Client: The target is ADP-ribose pyrophosphatase from Methylococcaceae: MQEIQMDNKGPSAPPIPAVGVGGLIFNDQGHVLLIARRNPPRAGEWHIPGGRLEPGETLAACCSREIWEETGIRAIPESIVAVADRQIDGFHYVIIDFMAALSENEDGAAPCPGSDALDAGWFDPEHLDELPLVEGLEEVIAAGKRLRNGKNKGLSLDSHHSWLYA

The starting minibinder is: MVKFTVEEYPNYRIYIFDFGNVLIILHVYPPDESKDGKRKALLFIYLIDENGRARMVKRVKFYLDEEELEELIKFLKSI

Predicted structure:
Amino acid sequence: MQEIQMDNKGPSAPPIPAVGVGGLIFNDQGHVLLIARRNPPRAGEWHIPGGRLEPGETLAACCSREIWEETGIRAIPESIVAVADRQIDGFHYVIIDFMAALSENEDGAAPCPGSDALDAGWFDPEHLDELPLVEGLEEVIAAGKRLRNGKNKGLSLDSHHSWLYA
Amino acid sequence: MVKFTVEEYPNYRIYIFDFGNVLIILHVYPPDESKDGKRKALLFIYLIDENGRARMVKRVKFYLDEEELEELIKFLKSI
């Protein structure tokens, strides 16, 4: 009797890629907005706010929505600082990390962590050795600092919803 | 009664002590030669309210050896 597995698309059917979106935000003191993960895996690690792109949503709208949902902070993405390609444990994510600016009247706002976070706060990027950070976060923060302080504008939004070198 | 979980990674361990209304998370890093082979540890204490919302009330960075780590874990499991 031949054992026939269901046509489950196992090793011959790679996962459909999903899009993750993150928002890197510095306040007027140069501190970065971070949240702490609540649940395993990596419980208690800190990362930038972000989440999964939903159907019908632009990347920019996703960025602002996730920042709001996870922290209560209103911010608008201004440029892309990083793109990461992650394929782990049968999942495939393309992650788009934006540099985002606080909306008017948000300066000094205290974040309010969402129900899936343990905490949220503003942290000095020069003193992150007291936080358990998600892998790769320091590189993204460093890239954001270069963008913030240099003449490099990164990838900016055009009238056709494209993020282009300016 | 504490619910105790360990997440083990190649260079890093996370110890989770869940008391219901208190959550303690201890992050432990590889031995550091500049600290006489001790490990960096980051300890976080959260209070969990009746709606499940967390609030951090303490964070501490310190260094310890393997014997001190075993004693700390034993203590935290017993409270």
């Amino acid at each position: 009797m031949q054992e026939i597995q269901m046509d489950n698309k196992g090793p011959s059917a790679p996962p459909i890629p999903a899009v993750g979106v993150g928002g890197l935000i510095f306040n007027d003191q140069g501190h970065v907005l971070l949240i702490a993960r609540r649940n395993p895996p990596r419980a208690g690690e800190w990362h930038i706010p972000g989440g999964r792109l939903e159907p019908g949503e632009t990347l920019a709208a996703c960025c602002s929505r996730e920042i709001w949902e996870e922290t209560g902070i209103r911010a608008i993405p201004e440029s892309i600082v990083a793109v990461a390609d992650r394929q782990i444990d049968g999942f495939h994510y393309v992650i788009i990390d934006f540099m985002a600016a606080l909306s008017e009247n948000e300066d000094g706002a205290a974040p309010c962590p969402g129900s899936d976070a343990l905490d949220a706060g503003w942290f000095d990027p020069e003193h992150l050795d007291e936080l358990p950070l998600v892998e790769g976060l320091e590189e993204v923060i460093a890239a954001g600092k270069r963008l913030r302080n240099g003449k490099n504008k990164g990838l900016s939004l055009d009238s056709h919803h494209s993020w282009l070198y300016a | 009664m504490v619910k105790f979980t360990v997440e083990e990674y190649p260079n890093y361990r996370i110890y989770i002590f869940d008391f219901g209304n208190v959550l303690i998370i201890l992050h432990v890093y590889p031995p550091d030669e500049s600290k006489d082979g001790k490990r960096k540890a980051l300890l976080f204490i959260y209070l969990i309210d009746e709606n499940g919302r967390a609030r951090m009330v303490k964070r501490v960075k310190f260094y310890l050896d393997e014997e001190e780590l075993e004693e700390l874990i034993k203590f935290l499991k017993s409270i």

Consultant: All structures and binding effects here are predictions from computer-modelled interfaces, not measurements.

Client: Should I prioritize L64E when choosing which binders to make?

Consultant: No particular reason to; predicted binding is essentially unchanged. Position 64, in the binder's fifth strand, makes no lasting contact with the target as leucine or glutamate, so the new charge probably has nothing to act on. The starting design remains the template.

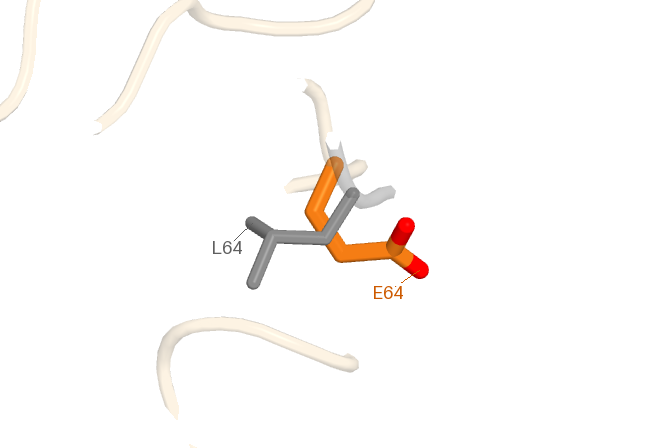
Binder mutation L64E, with no target residue near enough to draw; close-ups show the old side chain in gray, the new in orange and target residues in blue. Each close-up shows one of several predicted models, with close polar atoms joined by dashes; the text counts only contacts that most of the models share.

Client: How does K61T alter the way the binder recognises the target?

Consultant: Predicted recognition is about the same. K61, also in the fifth strand, forms a salt bridge with the target's D129, while the shorter, neutral threonine rests against neighbouring E130 instead. Either the new contact compensates or the bridge is worth little. The template keeps K61.

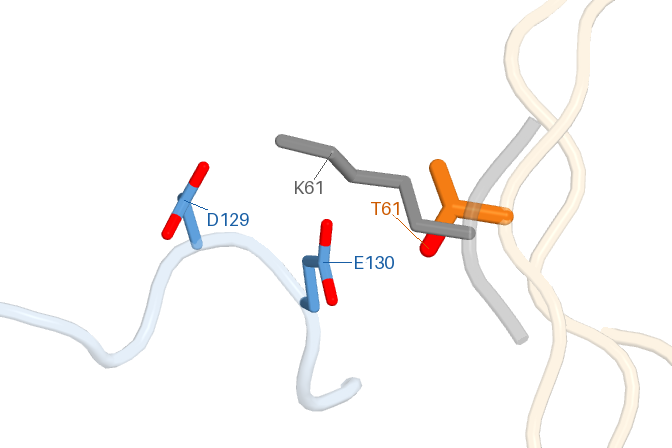
K61T with target residues D129 and E130.

Client: Tell me whether R59Q affects how the binder binds the target.

Consultant: It seems to: predicted binding weakens. R59, in the same strand, only grazes the target's F123, E130 and L131. Glutamine hydrogen-bonds to the backbone of E130, and the binder's Y12, I14 and I16 gain contacts with the target's R42, E45 and A43, respectively. However, binder F44 comes away from target L131. That lost packing, or the removal of a positive charge near acidic E130, may outweigh the gains. R59 stays.

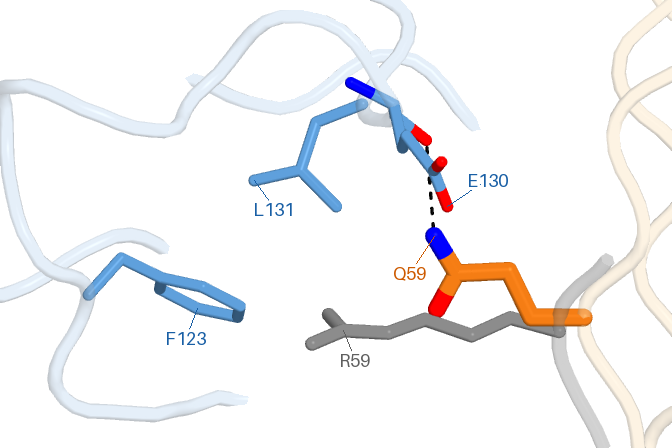
R59Q with target residues F123, E130 and L131.

Client: What's the likely effect of Y29I?

Consultant: Likely no real change in predicted binding. This binder loop tyrosine just brushes the target's P132, and isoleucine has no persistent contact. Elsewhere, the binder's Y46 and M56 settle against target D119 and W46, respectively, and binder R59 pairs with target E130, without a net benefit. The template is unchanged.

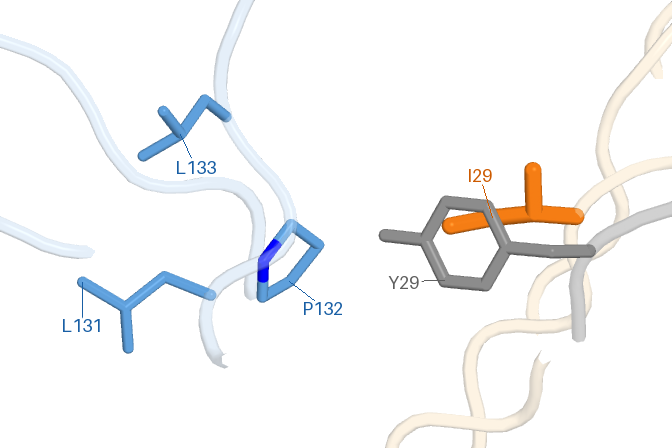
Y29I with target residues L131, P132 and L133.

Client: We would like to know whether the E7P variant should be considered a downgrade from the template.

Consultant: Yes, it is predicted to be a large downgrade. E7, in the binder's first strand, lies against the target's P40 and P41 and hydrogen-bonds to the backbone of R42 and A43. With proline, no reliable bound arrangement emerges, so its contacts can't be described. Proline's side chain cannot make those hydrogen bonds, and it may also distort the strand. E7 stays.

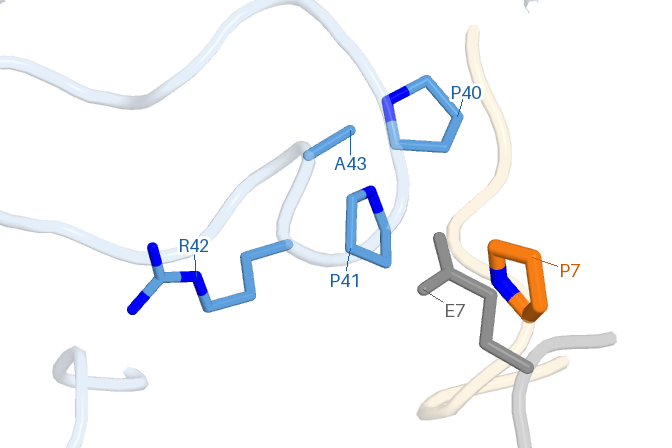
E7P with target residues P40, P41, R42 and A43.

Client: Compared with the template, does the E8R version have improved binding?

Consultant: Yes, predicted binding improves. Neither glutamate nor arginine at this first-strand position keeps in touch with the target, and the only gain is binder Y29 packing against target P132. Reversing the charge might suit the target's acidic residues at long range, but the contacts don't really explain the result. E8R is carried into the new template.

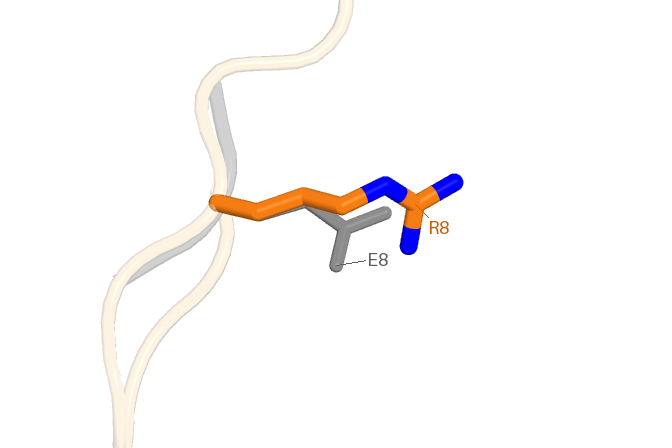
E8R, with no target residue near enough to draw.

Client: Should I prioritize F4V?

Consultant: There's no particular reason to; predicted binding holds level. Neither the aromatic ring nor the smaller valine engages the target from this spot in the binder's first strand, which probably explains why size matters so little. The template keeps F4.

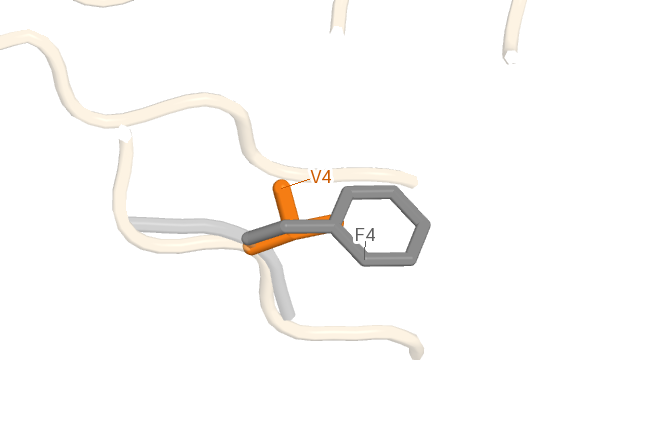
F4V, with no target residue in drawing range.

Client: How does M56R alter recognition of the target?

Consultant: Recognition is predicted to improve. M56, in the binder's fifth strand, lies against the target's D119, putting a nonpolar side chain beside a negative charge. Arginine is long enough to preserve that packing and adds a salt bridge to D119. The binder's Y46 also gains packing and a hydrogen bond with the same aspartate. The benefit plausibly comes from giving D119 these complementary partners. M56R joins E8R in the template.

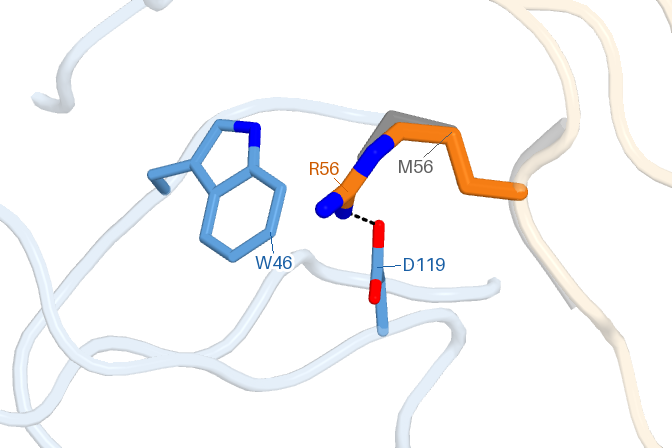
M56R with target residues W46 and D119.

Client: Tell me whether Y46E affects binding.

Consultant: It seems to: predicted binding weakens sharply. Y46, in the binder's fourth strand, packs against the target's L118 and D119 and hydrogen-bonds to D119. Glutamate loses these contacts and puts a negative charge near that aspartate, and the binder adopts a different pose. Repulsion and the missing ring probably both contribute, though this step can't separate them. Y46 stays.

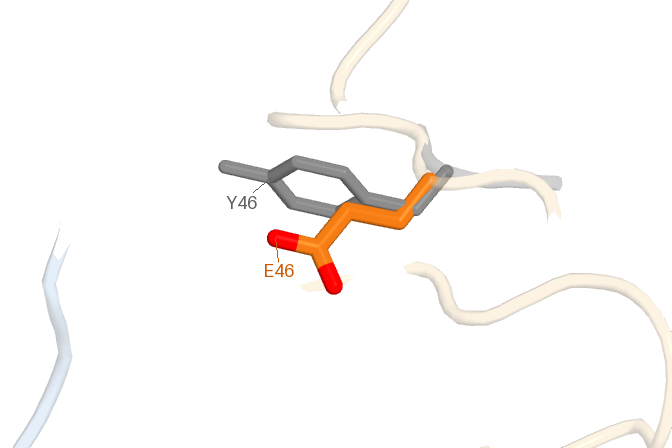
Y46E, with the old binder superimposed on the new pose and no target residue near enough to draw.

Client: What's the likely effect of N11E?

Consultant: Likely no real change, going by the predictions. N11 sits in a binder loop with no regular target contact. Glutamate forms a salt bridge with the target's R42 but also approaches the like-charged E45. Meanwhile, binder Y12 gains packing on target P132, and binder E7 loses its hydrogen bond to target A43. The gains and losses may simply cancel. The template keeps N11.

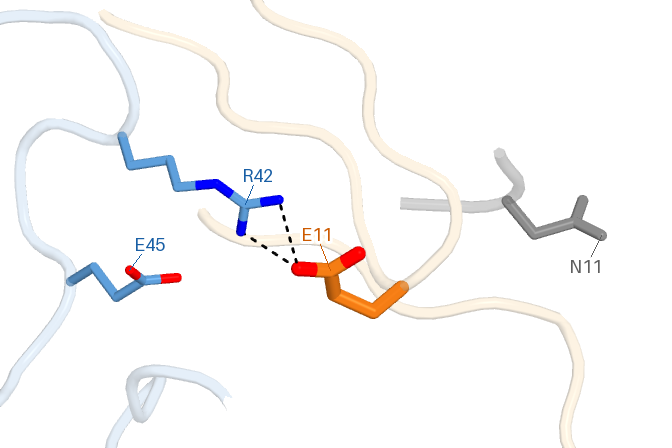
N11E with target residues R42 and E45, the old binder superimposed on the new pose.

Client: Should the V6I variant be considered a downgrade?

Consultant: No, it is predicted to be essentially a lateral move. Isoleucine is a slightly larger version of the same branched, nonpolar side chain, and neither makes sustained contact with the target from this first-strand position. The template keeps V6.

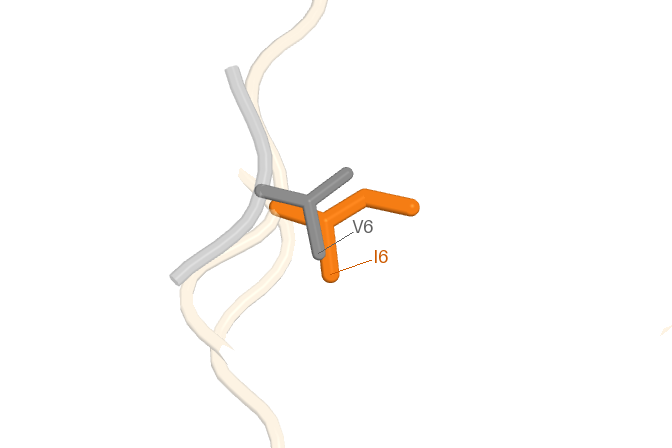
V6I, with no target residue close enough to show.

Client: Against the template, does the Y12K version bind better?

Consultant: No, predicted binding declines. Y12, in the binder's second strand, hydrogen-bonds to the target's E45, and lysine replaces that with a salt bridge. The binder's I16, I25 and H27 gain contacts with target A43, but binder Y46 loses its hydrogen bond to target D119. A flexible lysine may position the binder less well than a rigid ring does, so a new charge pair is no guarantee of improvement. Y12 stays.

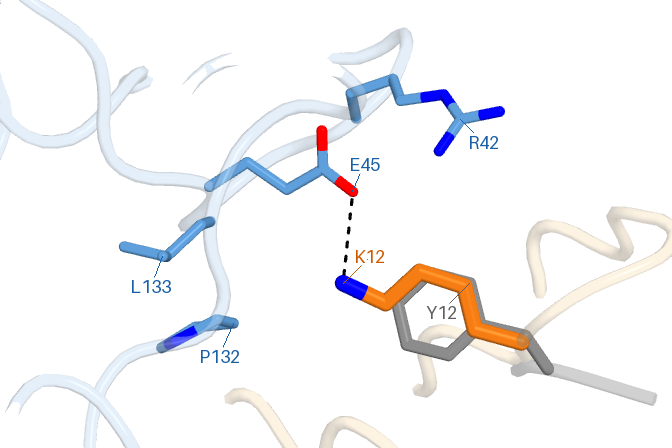
Y12K with target residues R42, E45, P132 and L133.

Client: Should I prioritize E7A?

Consultant: No, deprioritize it; predicted binding falls steeply. Alanine retains none of E7's contacts with the target loop from P40 to A43. Binder Y46 also loses its hydrogen bond to target D119, while binder R53 comes to rest against target S115. Alanine is much easier on a strand than proline, so the two results together suggest that the glutamate side chain itself is what matters. The template keeps E7.

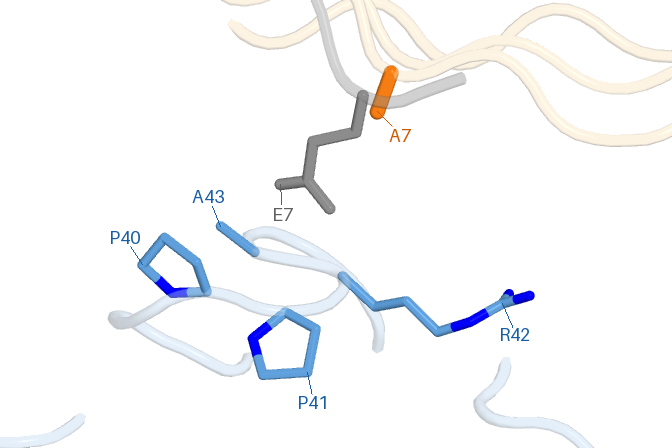
E7A with target residues P40, P41, R42 and A43.

Client: How does I14L alter recognition?

Consultant: Predicted recognition is much the same. Both side chains pack against the target's R42 from the binder's second strand, so either nonpolar shape seems adequate. Binder Y12 gains a hydrogen bond to R42, while binder E7 gives up its contacts with target P40 and A43. Evidently E7 can lose part of its grip, at least when another contact forms nearby. The template keeps I14.

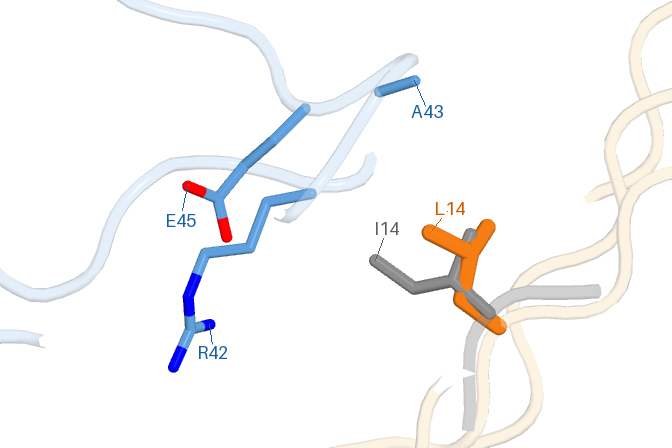
I14L with target residues R42, A43 and E45.

Client: Tell me whether F44L affects binding.

Consultant: It seems to: predicted binding weakens. F44, in the binder's fourth strand, spans a hydrophobic patch formed by the target's W46, L131 and P132. Leucine reaches only P132. The binder's K40 and Y46 also lose their hydrogen bonds to target D129 and D119, respectively, although binder H27 and R56 gain packing on target E45 and F123. Leucine is probably too small to cover the patch as the ring does. F44 stays.

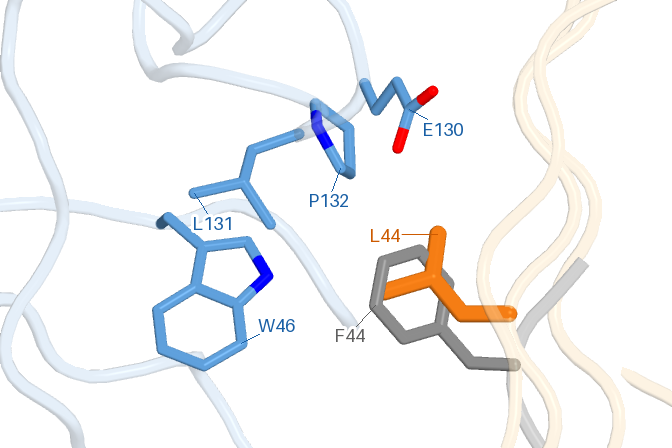
F44L with target residues W46, E130, L131 and P132.

Client: Which design is best overall?

Consultant: The starting design with E8R and M56R. It is predicted to bind better than the start, and its interface is modelled with confidence. Its sequence is: MVKFTVERYPNYRIYIFDFGNVLIILHVYPPDESKDGKRKALLFIYLIDENGRARRVKRVKFYLDEEELEELIKFLKSI

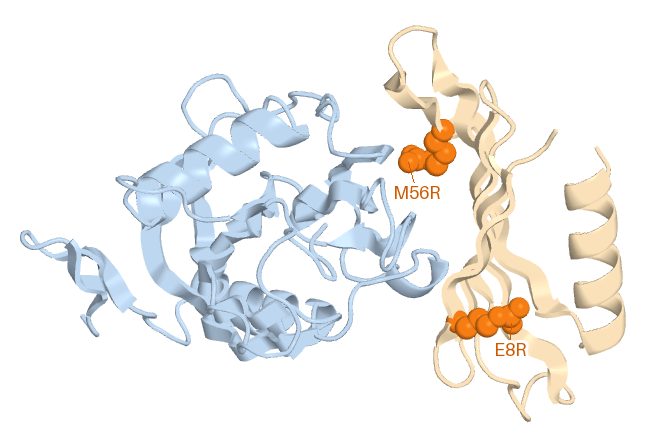
The final complex, with the target in pale blue, the binder in pale orange and the side chains changed by E8R and M56R as orange spheres.

Client: What does this target want from a binder?

Consultant: At the target's P40 to A43 loop, the predictions favor glutamate at binder position 7, where it hydrogen-bonds to the backbone. Nearby, they favor tyrosine at 12 for target E45, and isoleucine or leucine at 14 against target R42.

Around the target's L118 and D119, they favor tyrosine at binder position 46 and arginine at 56, combining packing with polar partners for the aspartate. The patch of target W46, L131 and P132 suits phenylalanine at 44. Arginine is preferred to glutamine at 59, where it pairs with target E130 in the final model. Arginine is also favored at 8, for unclear reasons.

The binder's Y9, L23, H27, K40, L42 and G52 contact the target too, but no step tests them. Positions 4, 6, 11, 29, 61 and 64 tolerate the substitutions tried.

The predictions argue most strongly against replacing the binder's E7 with proline or alanine, or putting glutamate at 46 beside the target's D119. They also disfavor trading the aromatic rings at 12 and 44 for lysine and leucine, respectively.